Researcher: The site on our target, a bacterial pyocin large subunit, mixes nonpolar side chains with acidic and basic ones, much of it on loops. How does a nanobody cover such a surface while accommodating its charges? Both chains are numbered sequentially, without an antibody numbering scheme.

Target: MSLGYFLRVGDSTTCGGKILIGDPTLQWYGVFAAREGDMVSCGNYPGIFKVSGGVAATFDEGQALAGSLDSFSSCPCQAKFIPTILDSYSKD

Starting nanobody: QVQLQESGGGLVQPGGSLRLSCAASGRILSSDAMSWFRQAPGKEREFVATAIAAGGITFYADSVQGRFTVSRDNAKNTVYLQMNSLKPEDTAVYYCAIIRRSGPYDYDVYWGQGTQVTVSS

Predicted complex (target, then binder):
Amino acid sequence: MSLGYFLRVGDSTTCGGKILIGDPTLQWYGVFAAREGDMVSCGNYPGIFKVSGGVAATFDEGQALAGSLDSFSSCPCQAKFIPTILDSYSKD
Amino acid sequence: QVQLQESGGGLVQPGGSLRLSCAASGRILSSDAMSWFRQAPGKEREFVATAIAAGGITFYADSVQGRFTVSRDNAKNTVYLQMNSLKPEDTAVYYCAIIRRSGPYDYDVYWGQGTQVTVSS
């Protein structure tokens, strides 16, 4: 059993990207939760990319929540996210 | 449809300051991300800063953290970028953008035409 962490707007990728937008109706400590399909920048490549992959059985207005074990950036780096909170989920 | 007009660019000496403005036409949602990107000569466009009015959220690229401050005036539909301690490597065309969720997995991005910032002696 592995422990994943939820992600928020402004969280970084391992390539220097940032999650750019999130769910204004769901907040972790005053900051919007990130979801599969939310937009993310890349530290190495131009443009706007997306959170790819979501936490199973989570839904927030039709989108799965983003999580450190289930999500990566769609940028050419395919970077992982660096969580800033300890709120977590279990993954088998 | 949202249209964006940047202003405030110019020539400044290293260590100086500039304040960029981006006025938006049309309706701006408190959940919209109002962002700044920049494109240096010979390089690709990169993220600079974002402000989201809902929740008072701001964040920055690592290269500008502590030197730049983004803010919004929601009554005027305007976002600002206060740039302090400017360096030659900050020389770029600065673009304002609005990122809006239009549905599950659907986002609209609206870009301005850009304003030139040049930091040189």

Modeller: Every structure and binding effect we discuss is predicted by computation, not measured. Each round compares one binder mutation with the working design, the best so far.

Researcher: What does Ala33→Leu do in CDR1?

Modeller: Predicted affinity falls sharply. Ala33 only grazes the target's Leu20 and Ile21, and with leucine the complex cannot be modelled reliably. There may be no room for the larger side chain.

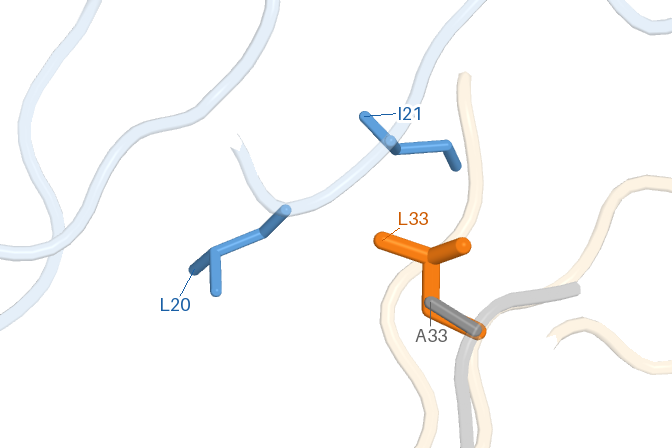
Ala33→Leu overlaid on the earlier pose by target Leu20 and Ile21, with the old side chain gray, the new one orange and target residues blue. In every panel, a dashed line is a polar contact in that particular model; the text goes by what most predictions agree on, which may be fewer bonds.

Researcher: And Ile28→Thr, in the same loop?

Modeller: It is disfavored by the calculation. Neither side chain makes lasting contact with the target, so the contacts don't explain the loss.

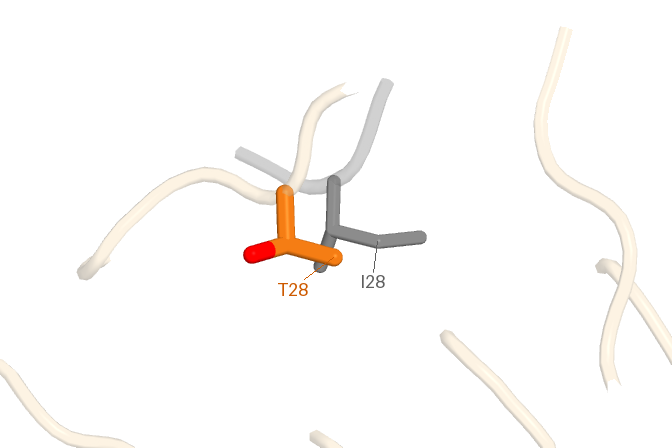
Ile28→Thr, with no target residue near enough to draw.

Researcher: How does Gly55→Leu fare in CDR2?

Modeller: It is predicted to be harmful. Glycine skims the target's Gly30 and Phe32, while leucine rests against its Val31 and Phe32. The binder's Ser31 and Glu46 gain contacts, but its Ile57 loses Phe32. Leucine may displace a useful neighbor, or the loop may need glycine's flexibility.

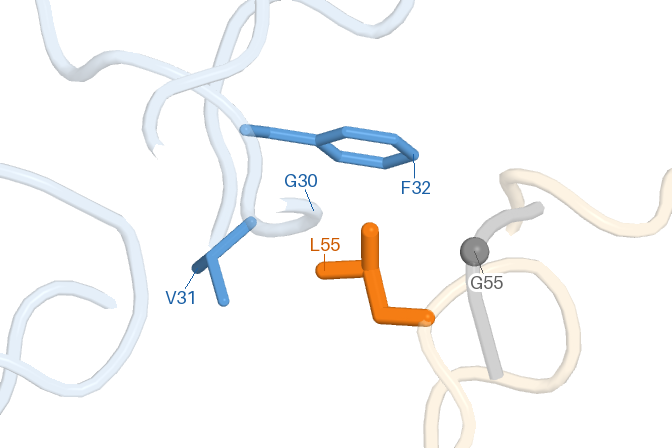
Gly55→Leu with target Gly30, Val31 and Phe32.

Researcher: What about Phe59→Trp, also in CDR2?

Modeller: The calculation strongly disfavors it. Phe59 lies against the target's Val9, Gly10, Lys18, Ile19 and Leu20, and tryptophan yields no dependable binding arrangement. Its double ring is probably too large for that spot.

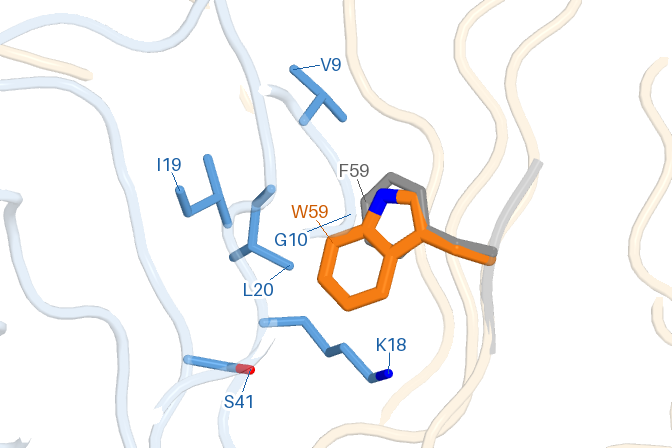
Phe59→Trp with target Val9, Gly10, Lys18, Ile19, Leu20 and Ser41.

Researcher: In CDR3, what comes of Ile99→Val?

Modeller: A large drop in predicted affinity. Ile99 touches a nonpolar cluster on the target, Leu20, Ile21, Met39 and Ile48. With valine, the model finds no convincing fit. Being a carbon shorter, it may leave that cluster poorly covered.

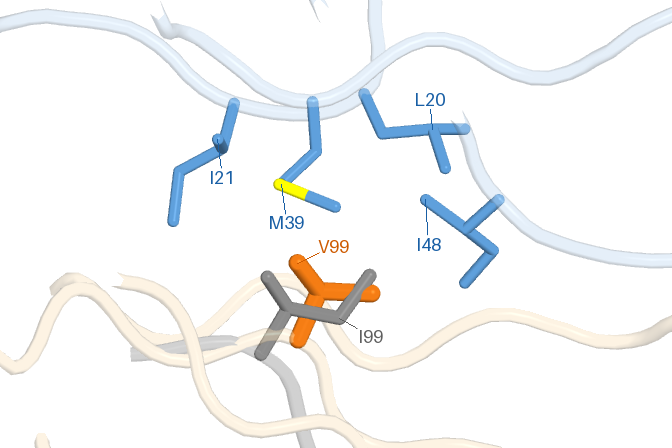
Ile99→Val with target Leu20, Ile21, Met39 and Ile48.

Researcher: Back in CDR2, how about Phe59→Tyr?

Modeller: That is predicted to be very harmful. Tyrosine keeps most of phenylalanine's contacts and hydrogen bonds to the backbone of the target's Ile19 and Leu20. Elsewhere, the binder's Pro104 gains a backbone hydrogen bond, but its Arg101 and Tyr105 lose theirs to the target's Glu61 and Glu36. Accommodating the hydroxyl may shift the whole binder, so a new hydrogen bond need not be a net gain.

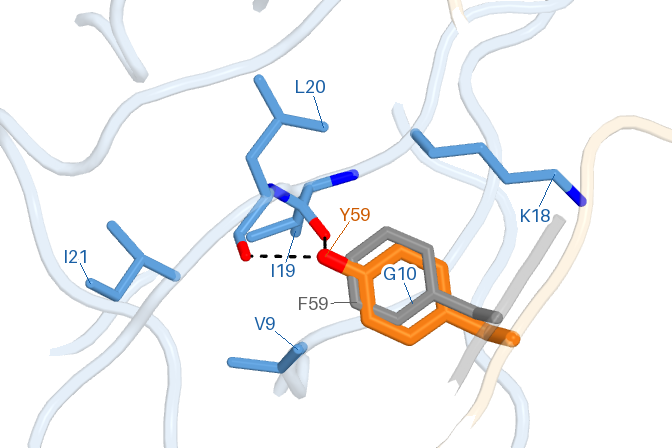
Phe59→Tyr with target Val9, Gly10, Lys18, Ile19, Leu20 and Ile21.

Researcher: And Ala54→Leu in that loop?

Modeller: Predicted affinity rises, and this becomes the working design. Both side chains touch the target's Phe32, but leucine plausibly covers more of the ring. The binder's Ser31 also reaches Phe32, and its Glu46 meets the target's Pro46. In CDR3, Arg101 exchanges its contact with target Arg35 and its hydrogen bond to the Glu61 backbone for a salt bridge with Asp23, while Tyr105 loses its hydrogen bond to target Glu36. The gain may therefore not be purely local.

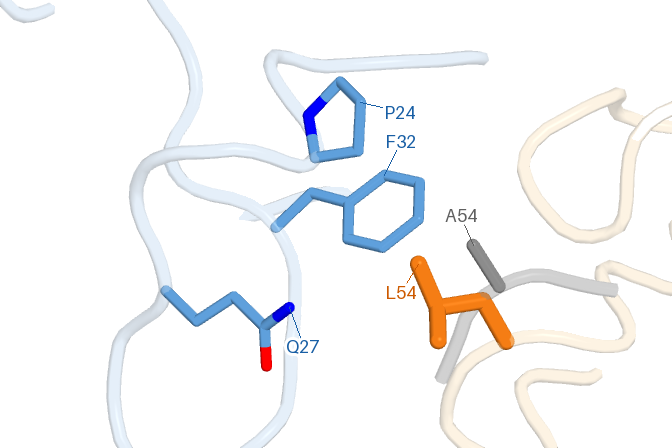
Ala54→Leu with target Pro24, Gln27 and Phe32.

Researcher: With Leu54 in place, what does Tyr107→Phe do in CDR3?

Modeller: It is heavily disfavored by the calculation. The ring still lies against the target's Ile21, Asp38 and Met39, but the hydrogen bond to Asp38 is gone. The binder's Arg101 switches its salt bridge from target Asp23 to Asp38, and its Glu46 loses target Pro46. A wholly nonpolar ring may sit badly beside charged groups.

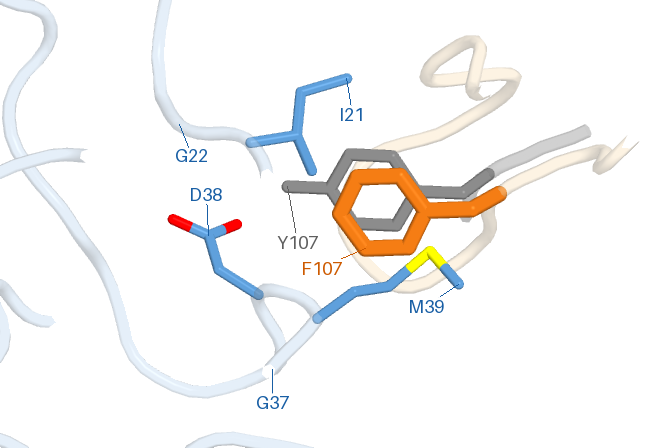
Tyr107→Phe with target Ile21, Gly22, Gly37, Asp38 and Met39.

Researcher: What about Tyr107→Asp?

Modeller: The calculation favors it, so Asp107 joins Leu54 in the working design. Of tyrosine's contacts, aspartate keeps only the target's Met39, and it brings a like charge close to Asp38, which hardly explains a gain. The benefit may come from the rest of the loop: the binder's Arg101 touches target Arg35 again, Pro104 meets target Glu61, and Tyr105 recovers its hydrogen bond to target Glu36. Position 107 seems to need polarity more than a ring.

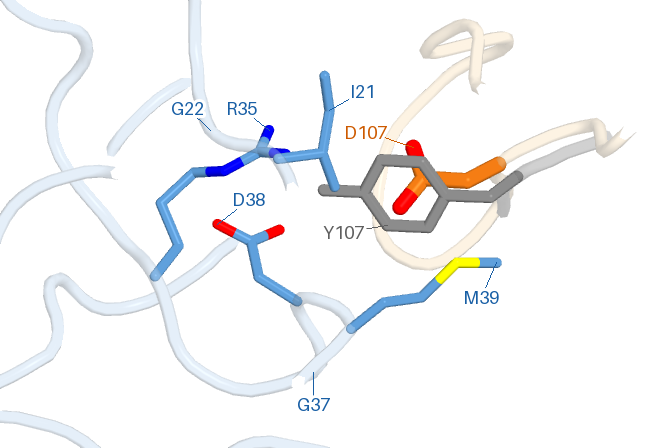
Tyr107→Asp with target Ile21, Gly22, Arg35, Gly37, Asp38 and Met39.

Researcher: How does Ile52→Gly turn out in CDR2?

Modeller: Predicted affinity falls steeply. Ile52 leans on the target's Phe32, whereas glycine holds no steady contact. The binder's Ser31 and Leu54 lose Phe32 too, and its Pro104 loses target Glu61, although Ile99 regains target Leu20. Ile52 appears to support the whole group around that ring.

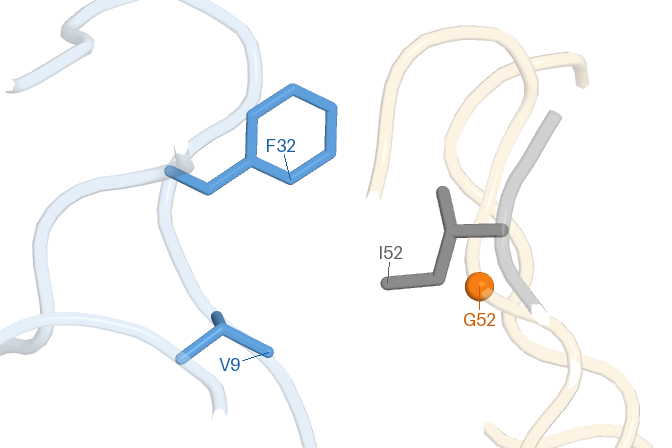
Ile52→Gly with target Val9 and Phe32.

Researcher: What happens with Arg101→Val in CDR3?

Modeller: It is predicted to be helpful, and the working design now carries Leu54, Val101 and Asp107. Arginine lies against the target's Arg35, positive charge beside positive charge, while valine makes a nonpolar contact with the target's Ile21. The binder's Asp107 now forms a salt bridge with Arg35, its Tyr105 hydrogen bonds to the backbone of target Ala64, and its Ile99 touches target Leu20. Removing the arginine probably relieves repulsion and frees Arg35 for an acidic partner.

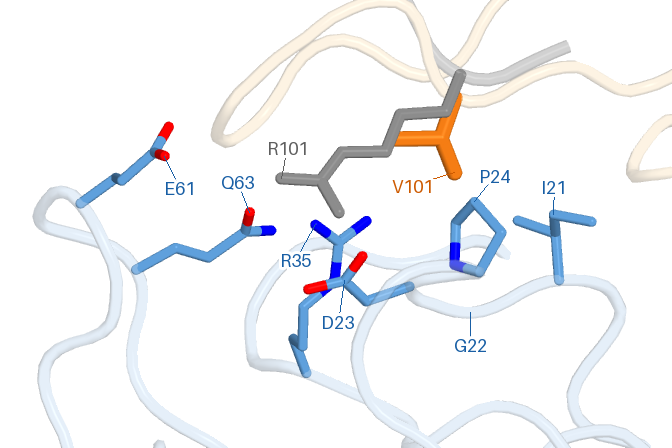
Arg101→Val with target Ile21, Gly22, Asp23, Pro24, Arg35, Glu61 and Gln63.

Researcher: And Asp108→Ile, further along CDR3?

Modeller: The calculation disfavors it by a wide margin. Asp108 merely brushes the target's Met39, yet the isoleucine variant has no trustworthy docked structure. So slight a contact doesn't explain this, though a branched, nonpolar residue might distort the loop.

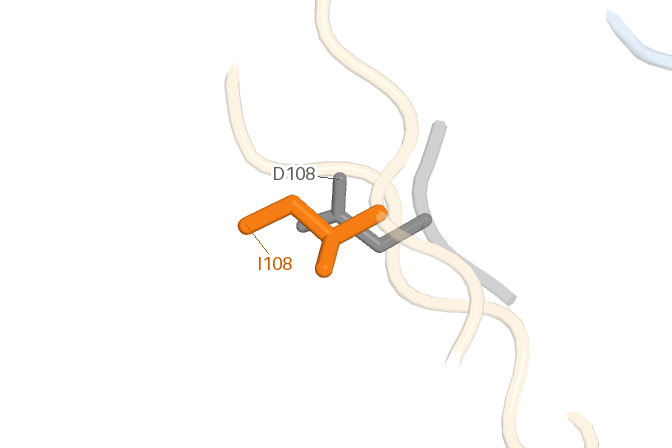
Asp108→Ile, with no target residue within drawing range.

Researcher: What is the effect of Ser31→Pro in CDR1?

Modeller: Predicted affinity drops a long way. Ser31 nestles against the target's Pro24 and Phe32, and with proline the binder's placement becomes uncertain. Proline restricts the backbone and lacks an amide hydrogen, either of which could upset the loop.

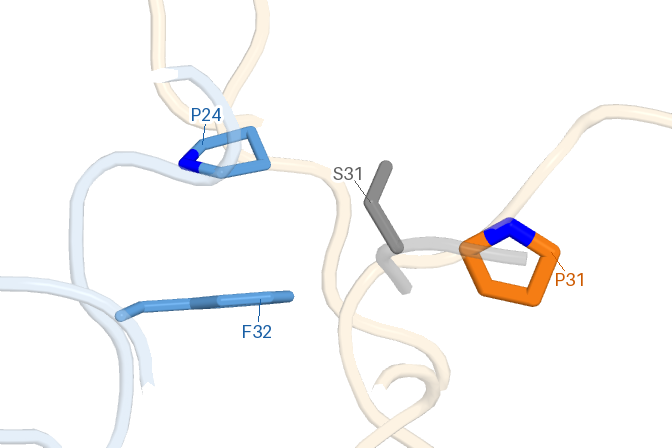
Ser31→Pro overlaid on the earlier pose by target Pro24 and Phe32.

Researcher: How does Ile99→Leu compare in CDR3?

Modeller: It is predicted to be harmless but no advance, so Ile99 stays. Here isoleucine touches the target's Leu20 and Ile21, while leucine touches Leu20 and Met39. Given the valine result, enough nonpolar bulk seems to matter more than where the chain branches.

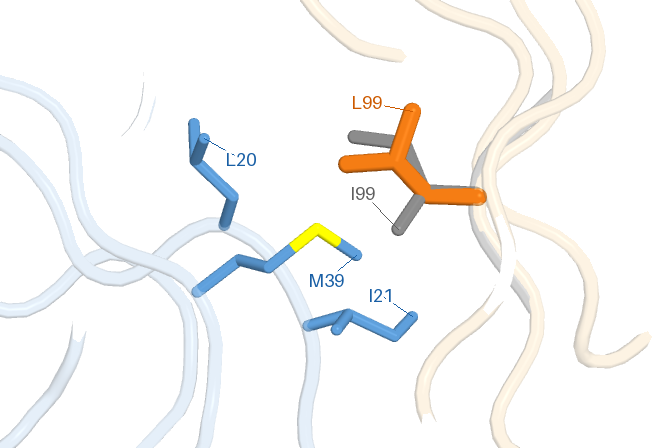
Ile99→Leu with target Leu20, Ile21 and Met39.

Researcher: What about Asp108→Ser?

Modeller: Predicted affinity is essentially unchanged, and the working design keeps Asp108. Serine, like aspartate, only skims the target's Met39. The charge looks dispensable, and the contrast with isoleucine suggests that a small polar residue suits this position.

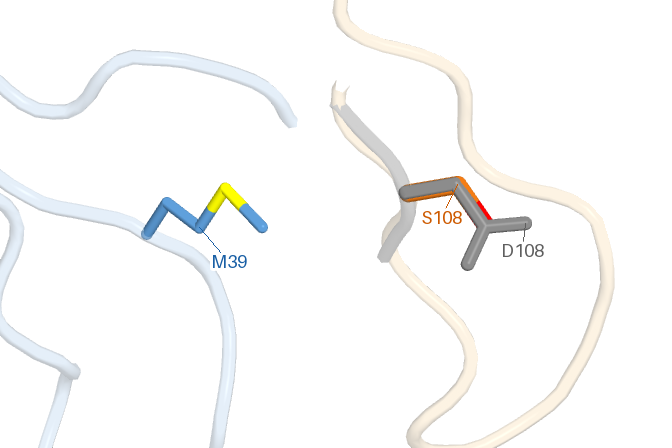
Asp108→Ser with target Met39.

Researcher: And Ile99→Glu?

Modeller: The calculation strongly disfavors it. Isoleucine's contacts with the target's Leu20 and Ile21 give way to a complex that cannot be placed with confidence. A carboxylate there would probably have to shed water without finding a compensating partner.

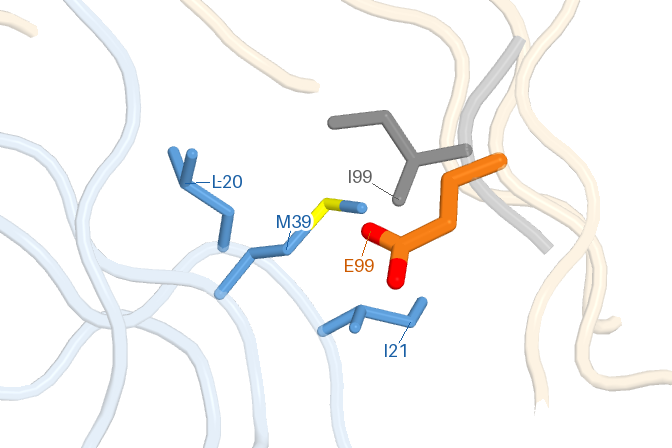
Ile99→Glu overlaid on the earlier pose by target Leu20, Ile21 and Met39.

Researcher: What does Ser31→Leu do in CDR1?

Modeller: It is predicted to be very harmful. Leucine retains serine's contacts with the target's Pro24 and Phe32, and the binder's Val101 also reaches Pro24, so the contacts don't account for the loss. With proline also disfavored, this position may need something small or polar.

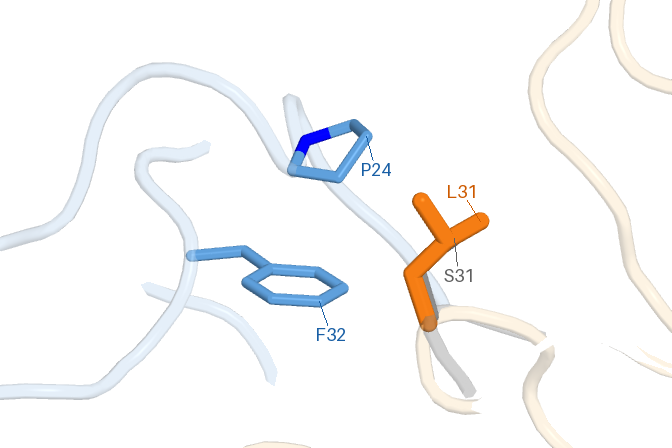
Ser31→Leu with target Pro24 and Phe32.

Researcher: Which design comes out best overall?

Modeller: The one combining Ala54→Leu, Tyr107→Asp and Arg101→Val. Its predicted affinity is far above that of the start, and its interface is modelled with confidence.

Final nanobody: QVQLQESGGGLVQPGGSLRLSCAASGRILSSDAMSWFRQAPGKEREFVATAIALGGITFYADSVQGRFTVSRDNAKNTVYLQMNSLKPEDTAVYYCAIIRVSGPYDDDVYWGQGTQVTVSS

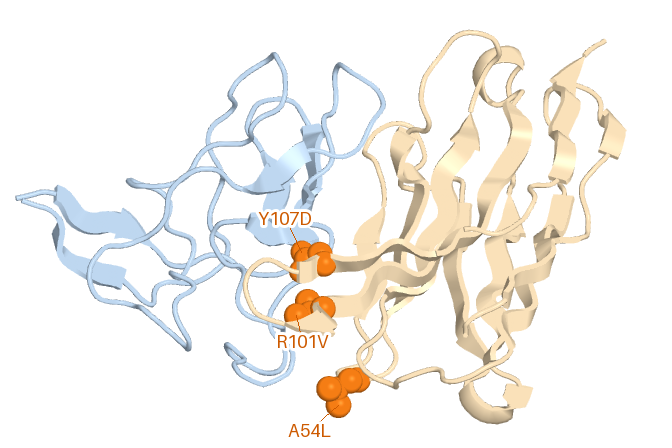
The whole final complex, with the target pale blue, the binder pale orange and side chains that differ from the start as orange spheres.

Researcher: So what does this target want from a binder?

Modeller: The predictions favor well-fitted nonpolar side chains on its nonpolar patches. The target's Phe32 is surrounded by the binder's Ile52, Leu54, Ile57 and small Ser31. Binder Phe59 covers target Val9, Gly10, Lys18 and Leu20, and neither tyrosine nor tryptophan substitutes for it. Around target Leu20 and Ile21, the calculation prefers isoleucine or leucine at binder position 99 and valine over arginine at 101.

On the polar side, it favors the binder's Asp107, which pairs with target Arg35 once Arg101 is gone, while binder Tyr105 hydrogen bonds to target Glu36. The framework, untested by mutation, also takes part: Asp62 forms a salt bridge with target Lys18, Phe47 meets target Leu20, and Phe37 and Trp111 meet target Ile48.

In the binder, the predictions argue against leucine at 31, 33 or 55, proline at 31, threonine at 28, glycine at 52, a shorter or acidic side chain at 99, phenylalanine at 107 and isoleucine at 108. They favor keeping positive charge away from the target's Arg35, and judging each new contact by what it costs the rest of the interface.